Student: A phenylalanine on a loop sits at the heart of this site, on an SRPBCC domain-containing protein from an unclassified Microbacterium. How does the nanobody meet it?

Target: MADNVARADIDVEASPEKVWDIITTHASDVNFGAAVESDWTPGSPIVWRGEWNGKSFEDRGEIIEVERPRRLVLTHYSPMSGAEDTPENRHRLTYELSERDSGTHIEFTQDGNASESARAESEKNWRQHLAAVKEQAES

Starting nanobody: QVQLVESGGGLVQAEGSLRLSCLVSGDIGRLYILGWYRQAPGKQREFVARIASLGGIKYADSVRGRFTISKDNSKKTLYLQMGSLQPEDTAVYYCRLLLEEAYWGQGTQVTVSS

Predicted structure:
Amino acid sequence: MADNVARADIDVEASPEKVWDIITTHASDVNFGAAVESDWTPGSPIVWRGEWNGKSFEDRGEIIEVERPRRLVLTHYSPMSGAEDTPENRHRLTYELSERDSGTHIEFTQDGNASESARAESEKNWRQHLAAVKEQAES
Amino acid sequence: QVQLVESGGGLVQAEGSLRLSCLVSGDIGRLYILGWYRQAPGKQREFVARIASLGGIKYADSVRGRFTISKDNSKKTLYLQMGSLQPEDTAVYYCRLLLEEAYWGQGTQVTVSS
Repeated sequence: MADNVARADIDVEASPEKVWDIITTHASDVNFGAAVESDWTPGSPIVWRGEWNGKSFEDRGEIIEVERPRRLVLTHYSPMSGAEDTPENRHRLTYELSERDSGTHIEFTQDGNASESARAESEKNWRQHLAAVKEQAES
Repeated sequence: QVQLVESGGGLVQAEGSLRLSCLVSGDIGRLYILGWYRQAPGKQREFVARIASLGGIKYADSVRGRFTISKDNSKKTLYLQMGSLQPEDTAVYYCRLLLEEAYWGQGTQVTVSS
């Protein structure tokens, strides 16, 4: 079944705890200039703020699961999408971190993509996000 | 294919100004980081400035207040305006693009004479 899920993965030469802190505590350093604000507590909000084409944006979501350093689940909605902010219009984002001999393997998924084209674009974007996480963690 | 081509380097006297350009070709999408790095003789390449696609500009402390990074999306060009140049700014300046992987330009030489 084609469920339009974007998937990305990467190997990072750093501990799962370090990678976790980069994805959470230091999230603003790995999101292409968007400022990220959350207390990383299940049920609490998360907000991304930035600028696109000279115009400010504020995306929002909710923290769903936090299992440091192995599993993070949250939602994401962008008002710029043009869709209403309903649970069905939110993307579910999932990070799974697993330990490897020399570091961490990250698996990432995003659901709720409206088309194969949207899925492919999202997948490309998340591969770039994971590359930024890797660069930060290994620097 | 993504390519970066720097230009605008040269010889300039101390306290002078220079503008570097980096022409970005290829499809780089919505999410990226563009930046400038430099490498002086005998030193490691060091960060100078970066501009991220979703906003946010960062400068190395050594250039804050003297250098300005900007981009012109219609010309697909990244700029570094360098003012109040000092001999310590002498280096090869590199344009860098971070996507899934990092891309580098060939570099352009900036020499600041006293």

Tutor: Numbering each chain sequentially, without an antibody scheme, that is target F32. The binder surrounds it with L31 and I33 from CDR1 and A52 and L54 from CDR2. In CDR3, binder R96 and E100 form salt bridges with target E135 and R127. All structures and binding effects here are computed predictions, not experimental measurements. Each trial starts from the best design so far, the template.

Student: What do L98F and A102K do in CDR3?

Tutor: Predicted binding is stronger, and both enter the template. Leucine only grazes target A132 and E135, whereas phenylalanine packs against those helix residues, A131 and F32. The lysine brushes target E135, where alanine has no steady contact. The ring plausibly fills space between loop and helix, though neither substitution is tested alone.

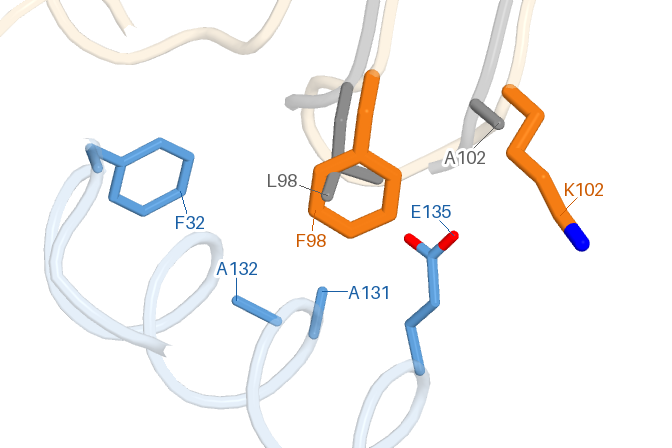
L98F and A102K, old side chains gray and new ones orange, with target F32, A131, A132 and E135 in blue. Throughout, dashed lines are the polar contacts of just the one model drawn; the text counts only contacts that most of the models share.

Student: And R96H with F98W?

Tutor: The pair is predicted to be harmful. Histidine, shorter and mostly neutral, loses the salt bridge to target E135. Tryptophan keeps target F32, A131 and A132 but also leaves E135, so losing hold of that glutamate may be the cost.

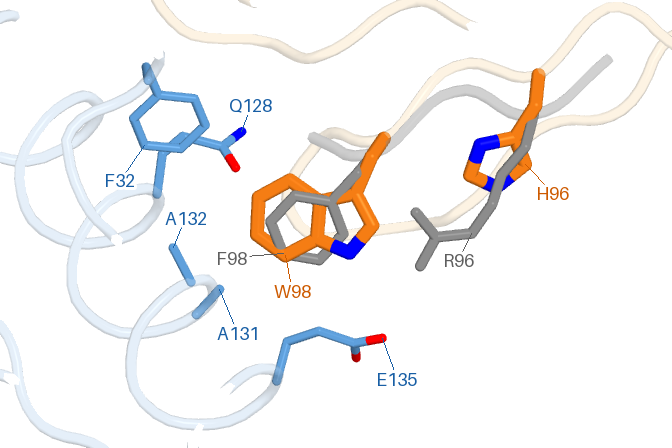
R96H and F98W with target F32, Q128, A131, A132 and E135.

Student: What about R30S in CDR1 with A52N in CDR2?

Tutor: Predicted binding is far weaker. In the template, the arginine lies against target W52 and the alanine against target F32. The variant cannot be placed reliably, so lost packing or polar crowding of F32 is only a guess.

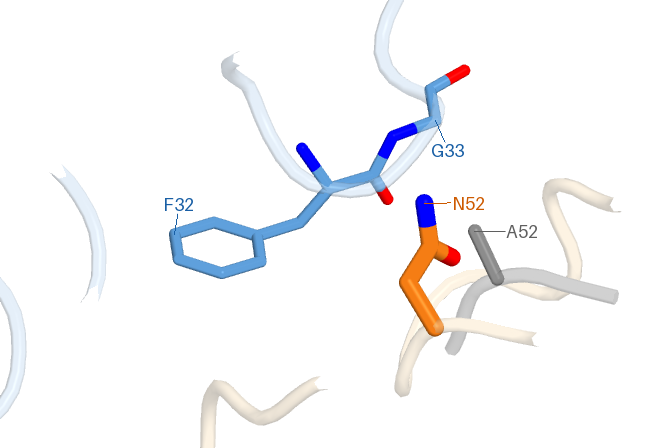
A52N beside target F32 and G33.

Student: Suppose the substitutions are R30W and E100W.

Tutor: They are predicted to be very harmful. Binder W30 trades target W52 for hydrogen bonds to E121 and N125. Binder W100 rests on target I10 and R127 but cannot form a salt bridge, and binder R96 loses its bridge too. The new contacts apparently fail to repay those losses.

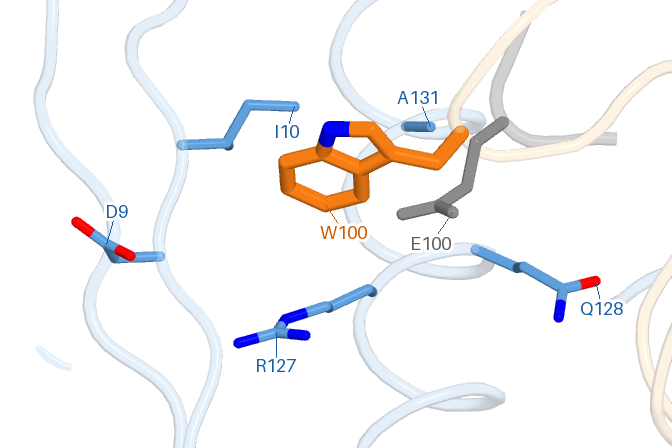
E100W with target I10, R127, Q128 and A131.

Student: How does Y32Q fare alone in CDR1?

Tutor: Much weaker binding is predicted. The tyrosine hardly touches target F32, and glutamine is similarly peripheral. Yet binder F98 comes away from target F32 and A131, and binder R96 loses its salt bridge. The tyrosine may hold CDR3 in position.

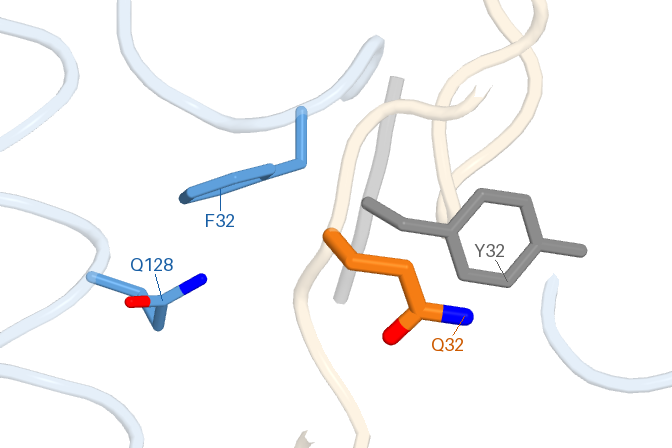
Y32Q near target F32 and Q128.

Student: What happens with L54K in CDR2?

Tutor: Predicted binding weakens sharply. Lysine keeps leucine's backbone hydrogen bonds to target F32 and E51 and its packing against F32, G33, A34, W52 and F57. The contacts alone don't explain the drop, but burying a charge among aromatic rings is probably costly.

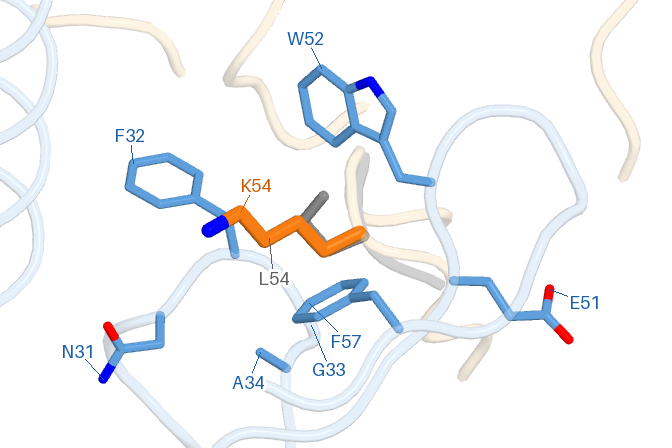
L54K among target F32, G33, A34, E51, W52 and F57.

Student: And A52S with K58N, in the same loop?

Tutor: Together they weaken predicted binding. Serine still sits against target F32, but asparagine drops lysine's salt bridge to target D29. Elsewhere, binder R96 loses its bridge and binder F98 leaves target F32. The trial cannot apportion the blame.

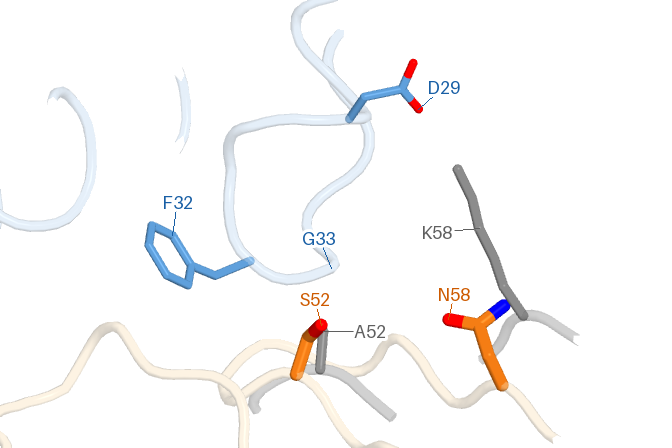
A52S and K58N with target D29, F32 and G33.

Student: What does G55S do?

Tutor: It is predicted to be harmful. Both residues only skim target F32, G33 and E51, so contacts offer no explanation. Perhaps CDR2 needs a backbone shape that glycine adopts more easily.

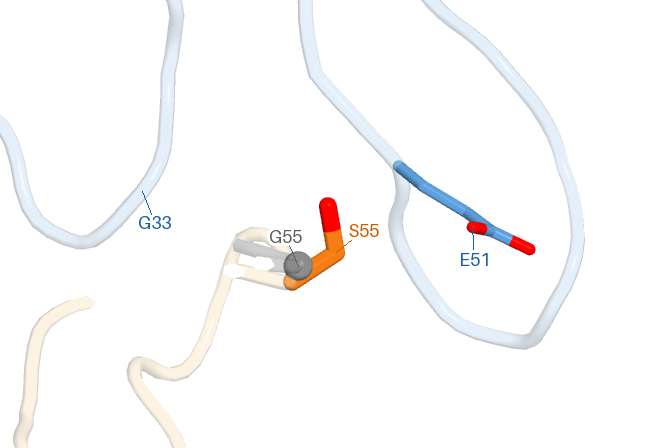
G55S beside target G33 and E51.

Student: How about G56R in CDR2 with L99I in CDR3?

Tutor: Predicted binding is far stronger, and the template takes both. Where glycine merely brushes target G33, arginine packs against S28, G33 and A35, forms a salt bridge with D29 and hydrogen-bonds to G33 backbone to backbone. Binder position 99 goes from glancing contact to a backbone hydrogen bond with target Q128, and binder R50 also pairs with target D29. Either substitution, or both, could supply the gain.

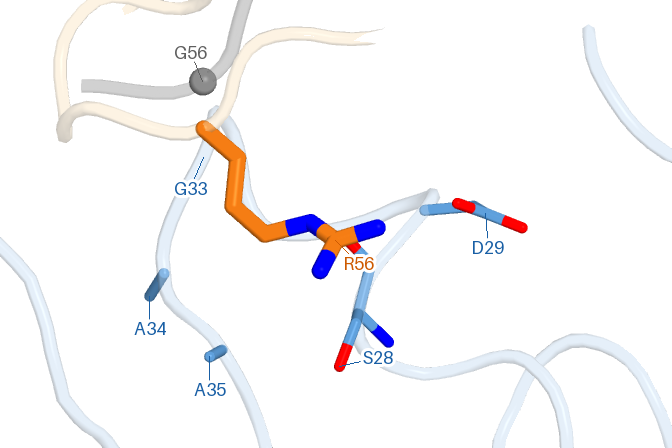
G56R with target S28, D29, G33, A34 and A35.

Student: What follows from L31F and Y32L in CDR1?

Tutor: The prediction is much weaker binding, with no trustworthy arrangement of the complex. Template L31 fits against target F32 and N125 and makes a backbone hydrogen bond to Q128. A ring might not fit there, and replacing binder Y32 may again remove support.

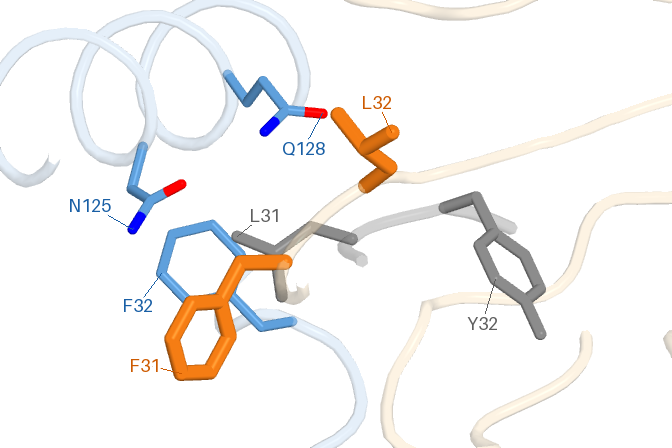
L31F and Y32L with target F32, N125 and Q128.

Student: And K58R with E100W?

Tutor: That combination is predicted to be very harmful. Template K58 pairs with target D29, while template E100 now only grazes target R127, Q128 and A131. The variant's placement is too uncertain to interpret. Both trials containing E100W fare badly, but neither isolates it.

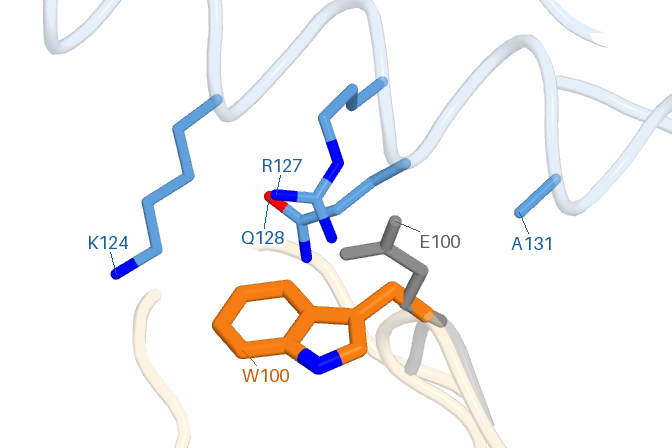
E100W near target K124, R127, Q128 and A131.

Student: What about K58E alone?

Tutor: It is predicted to be helpful and joins the template. Binder positions 58 and 50 both lose their salt bridges to target D29, and binder R56 loses its packing on target S28 and its backbone bond with G33. Those losses don't explain a gain. Possibly glutamate eases the crowding of positive charge around binder R50 and R56.

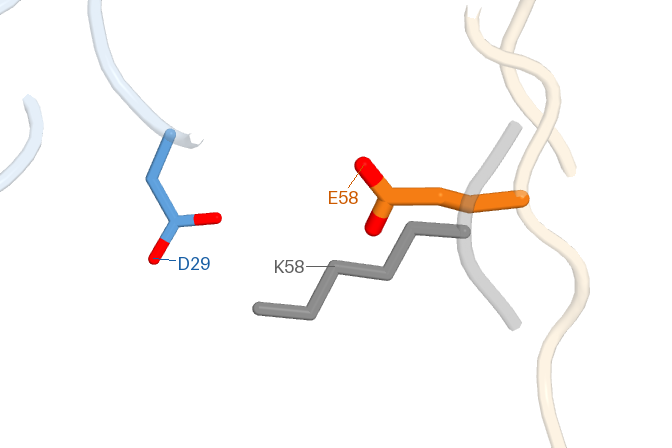
K58E with target D29.

Student: How does R30W do by itself?

Tutor: Predicted binding is weaker. Tryptophan keeps arginine's contact with target W52 and adds packing and a hydrogen bond at target N125. The contacts leave the result unexplained, and show that touching more of the target need not help.

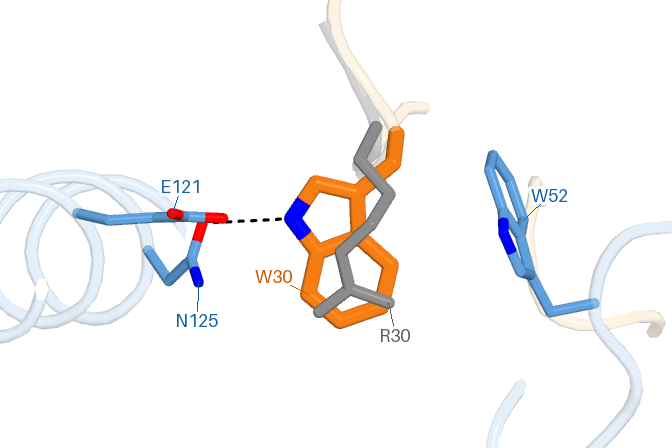
R30W with target W52, E121 and N125.

Student: And R30Y with G55N?

Tutor: This pair is also predicted to be harmful. Tyrosine stays against target W52, and asparagine turns glycine's faint contact with target E51 into packing and a hydrogen bond. A backbone preference for glycine would fit both this trial and G55S, though the tyrosine could contribute.

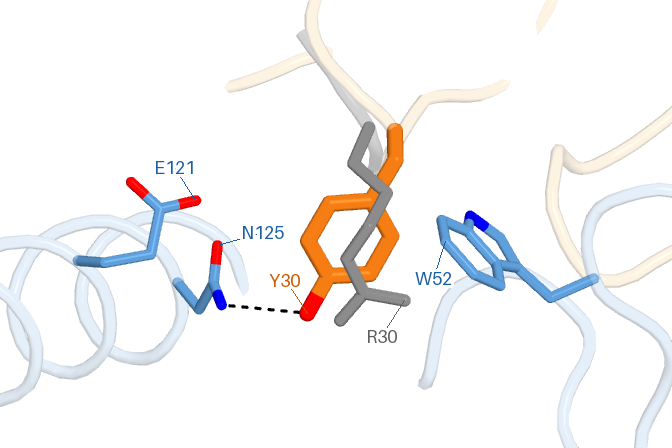
R30Y with target W52, E121 and N125.

Student: What do I33T in CDR1 and S53Y in CDR2 give?

Tutor: Far weaker predicted binding, and no dependable docking. Template I33 presses on target F32, while template S53 lightly touches target F32, E51 and W52. Threonine may offer too little nonpolar surface, or tyrosine too much bulk.

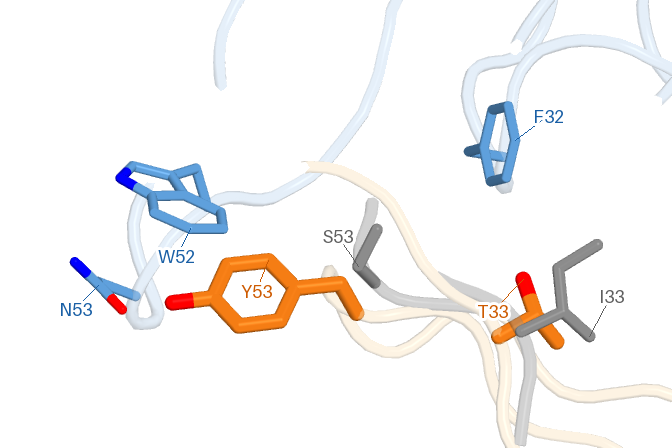
I33T and S53Y laid onto the template's pose, with target F32, W52 and N53.

Student: What about I99S with E100I in CDR3?

Tutor: Predicted binding falls steeply. Serine loses the backbone hydrogen bond to target Q128 and makes only fleeting contacts. The glutamate bridges to target R127 in this template, whereas isoleucine lies against target Q128 and A131. Nonpolar packing seems a poor replacement for those polar links to the helix.

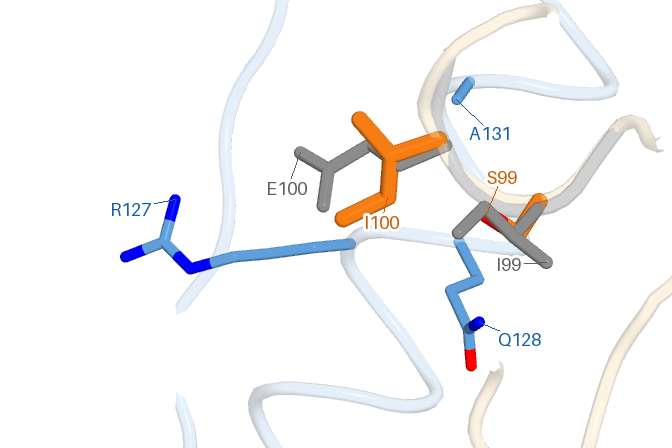
I99S and E100I with target R127, Q128 and A131.

Student: Which design comes out best overall?

Tutor: The one carrying G56R, K58E, L98F, L99I and A102K. Its predicted binding is far stronger than the starting nanobody's, and its interface is modelled with confidence.

Final nanobody: QVQLVESGGGLVQAEGSLRLSCLVSGDIGRLYILGWYRQAPGKQREFVARIASLGRIEYADSVRGRFTISKDNSKKTLYLQMGSLQPEDTAVYYCRLFIEEKYWGQGTQVTVSS

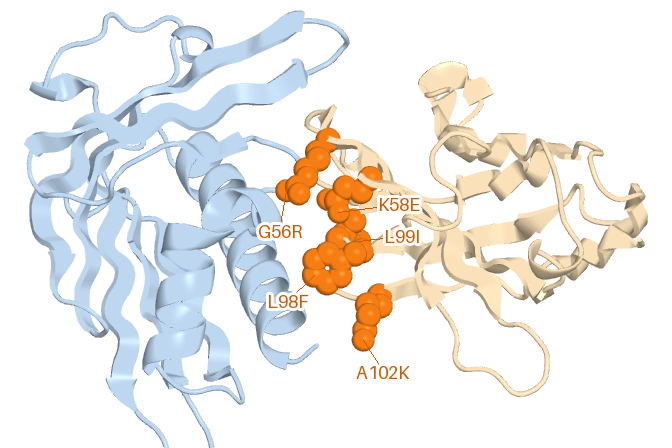
The whole final complex, target pale blue and binder pale orange, with side chains that differ from the start as orange spheres.

Student: So what does this target want from a binder?

Tutor: The predictions favor a nonpolar collar around target F32, built from binder L31, I33, a small A52, L54 and an aromatic F98. Binder L54 also bonds to the target's backbone and, like binder R30, lies against target W52.

Around that core they favor complementary charges: binder R56 for target D29, binder R96 and K102 for target E135, and binder E100 for target R127. Binder I99 adds a backbone hydrogen bond to target Q128. Many of these preferences rest on paired substitutions, so individual credit is uncertain.

The single substitutions speak most clearly. On the binder, they favor glutamate over lysine at 58 and keeping Y32 and G55, although these residues have little or no contact with the target. They argue against lysine at the nonpolar position 54, tryptophan at 30, and judging a substitution only by the contacts it adds.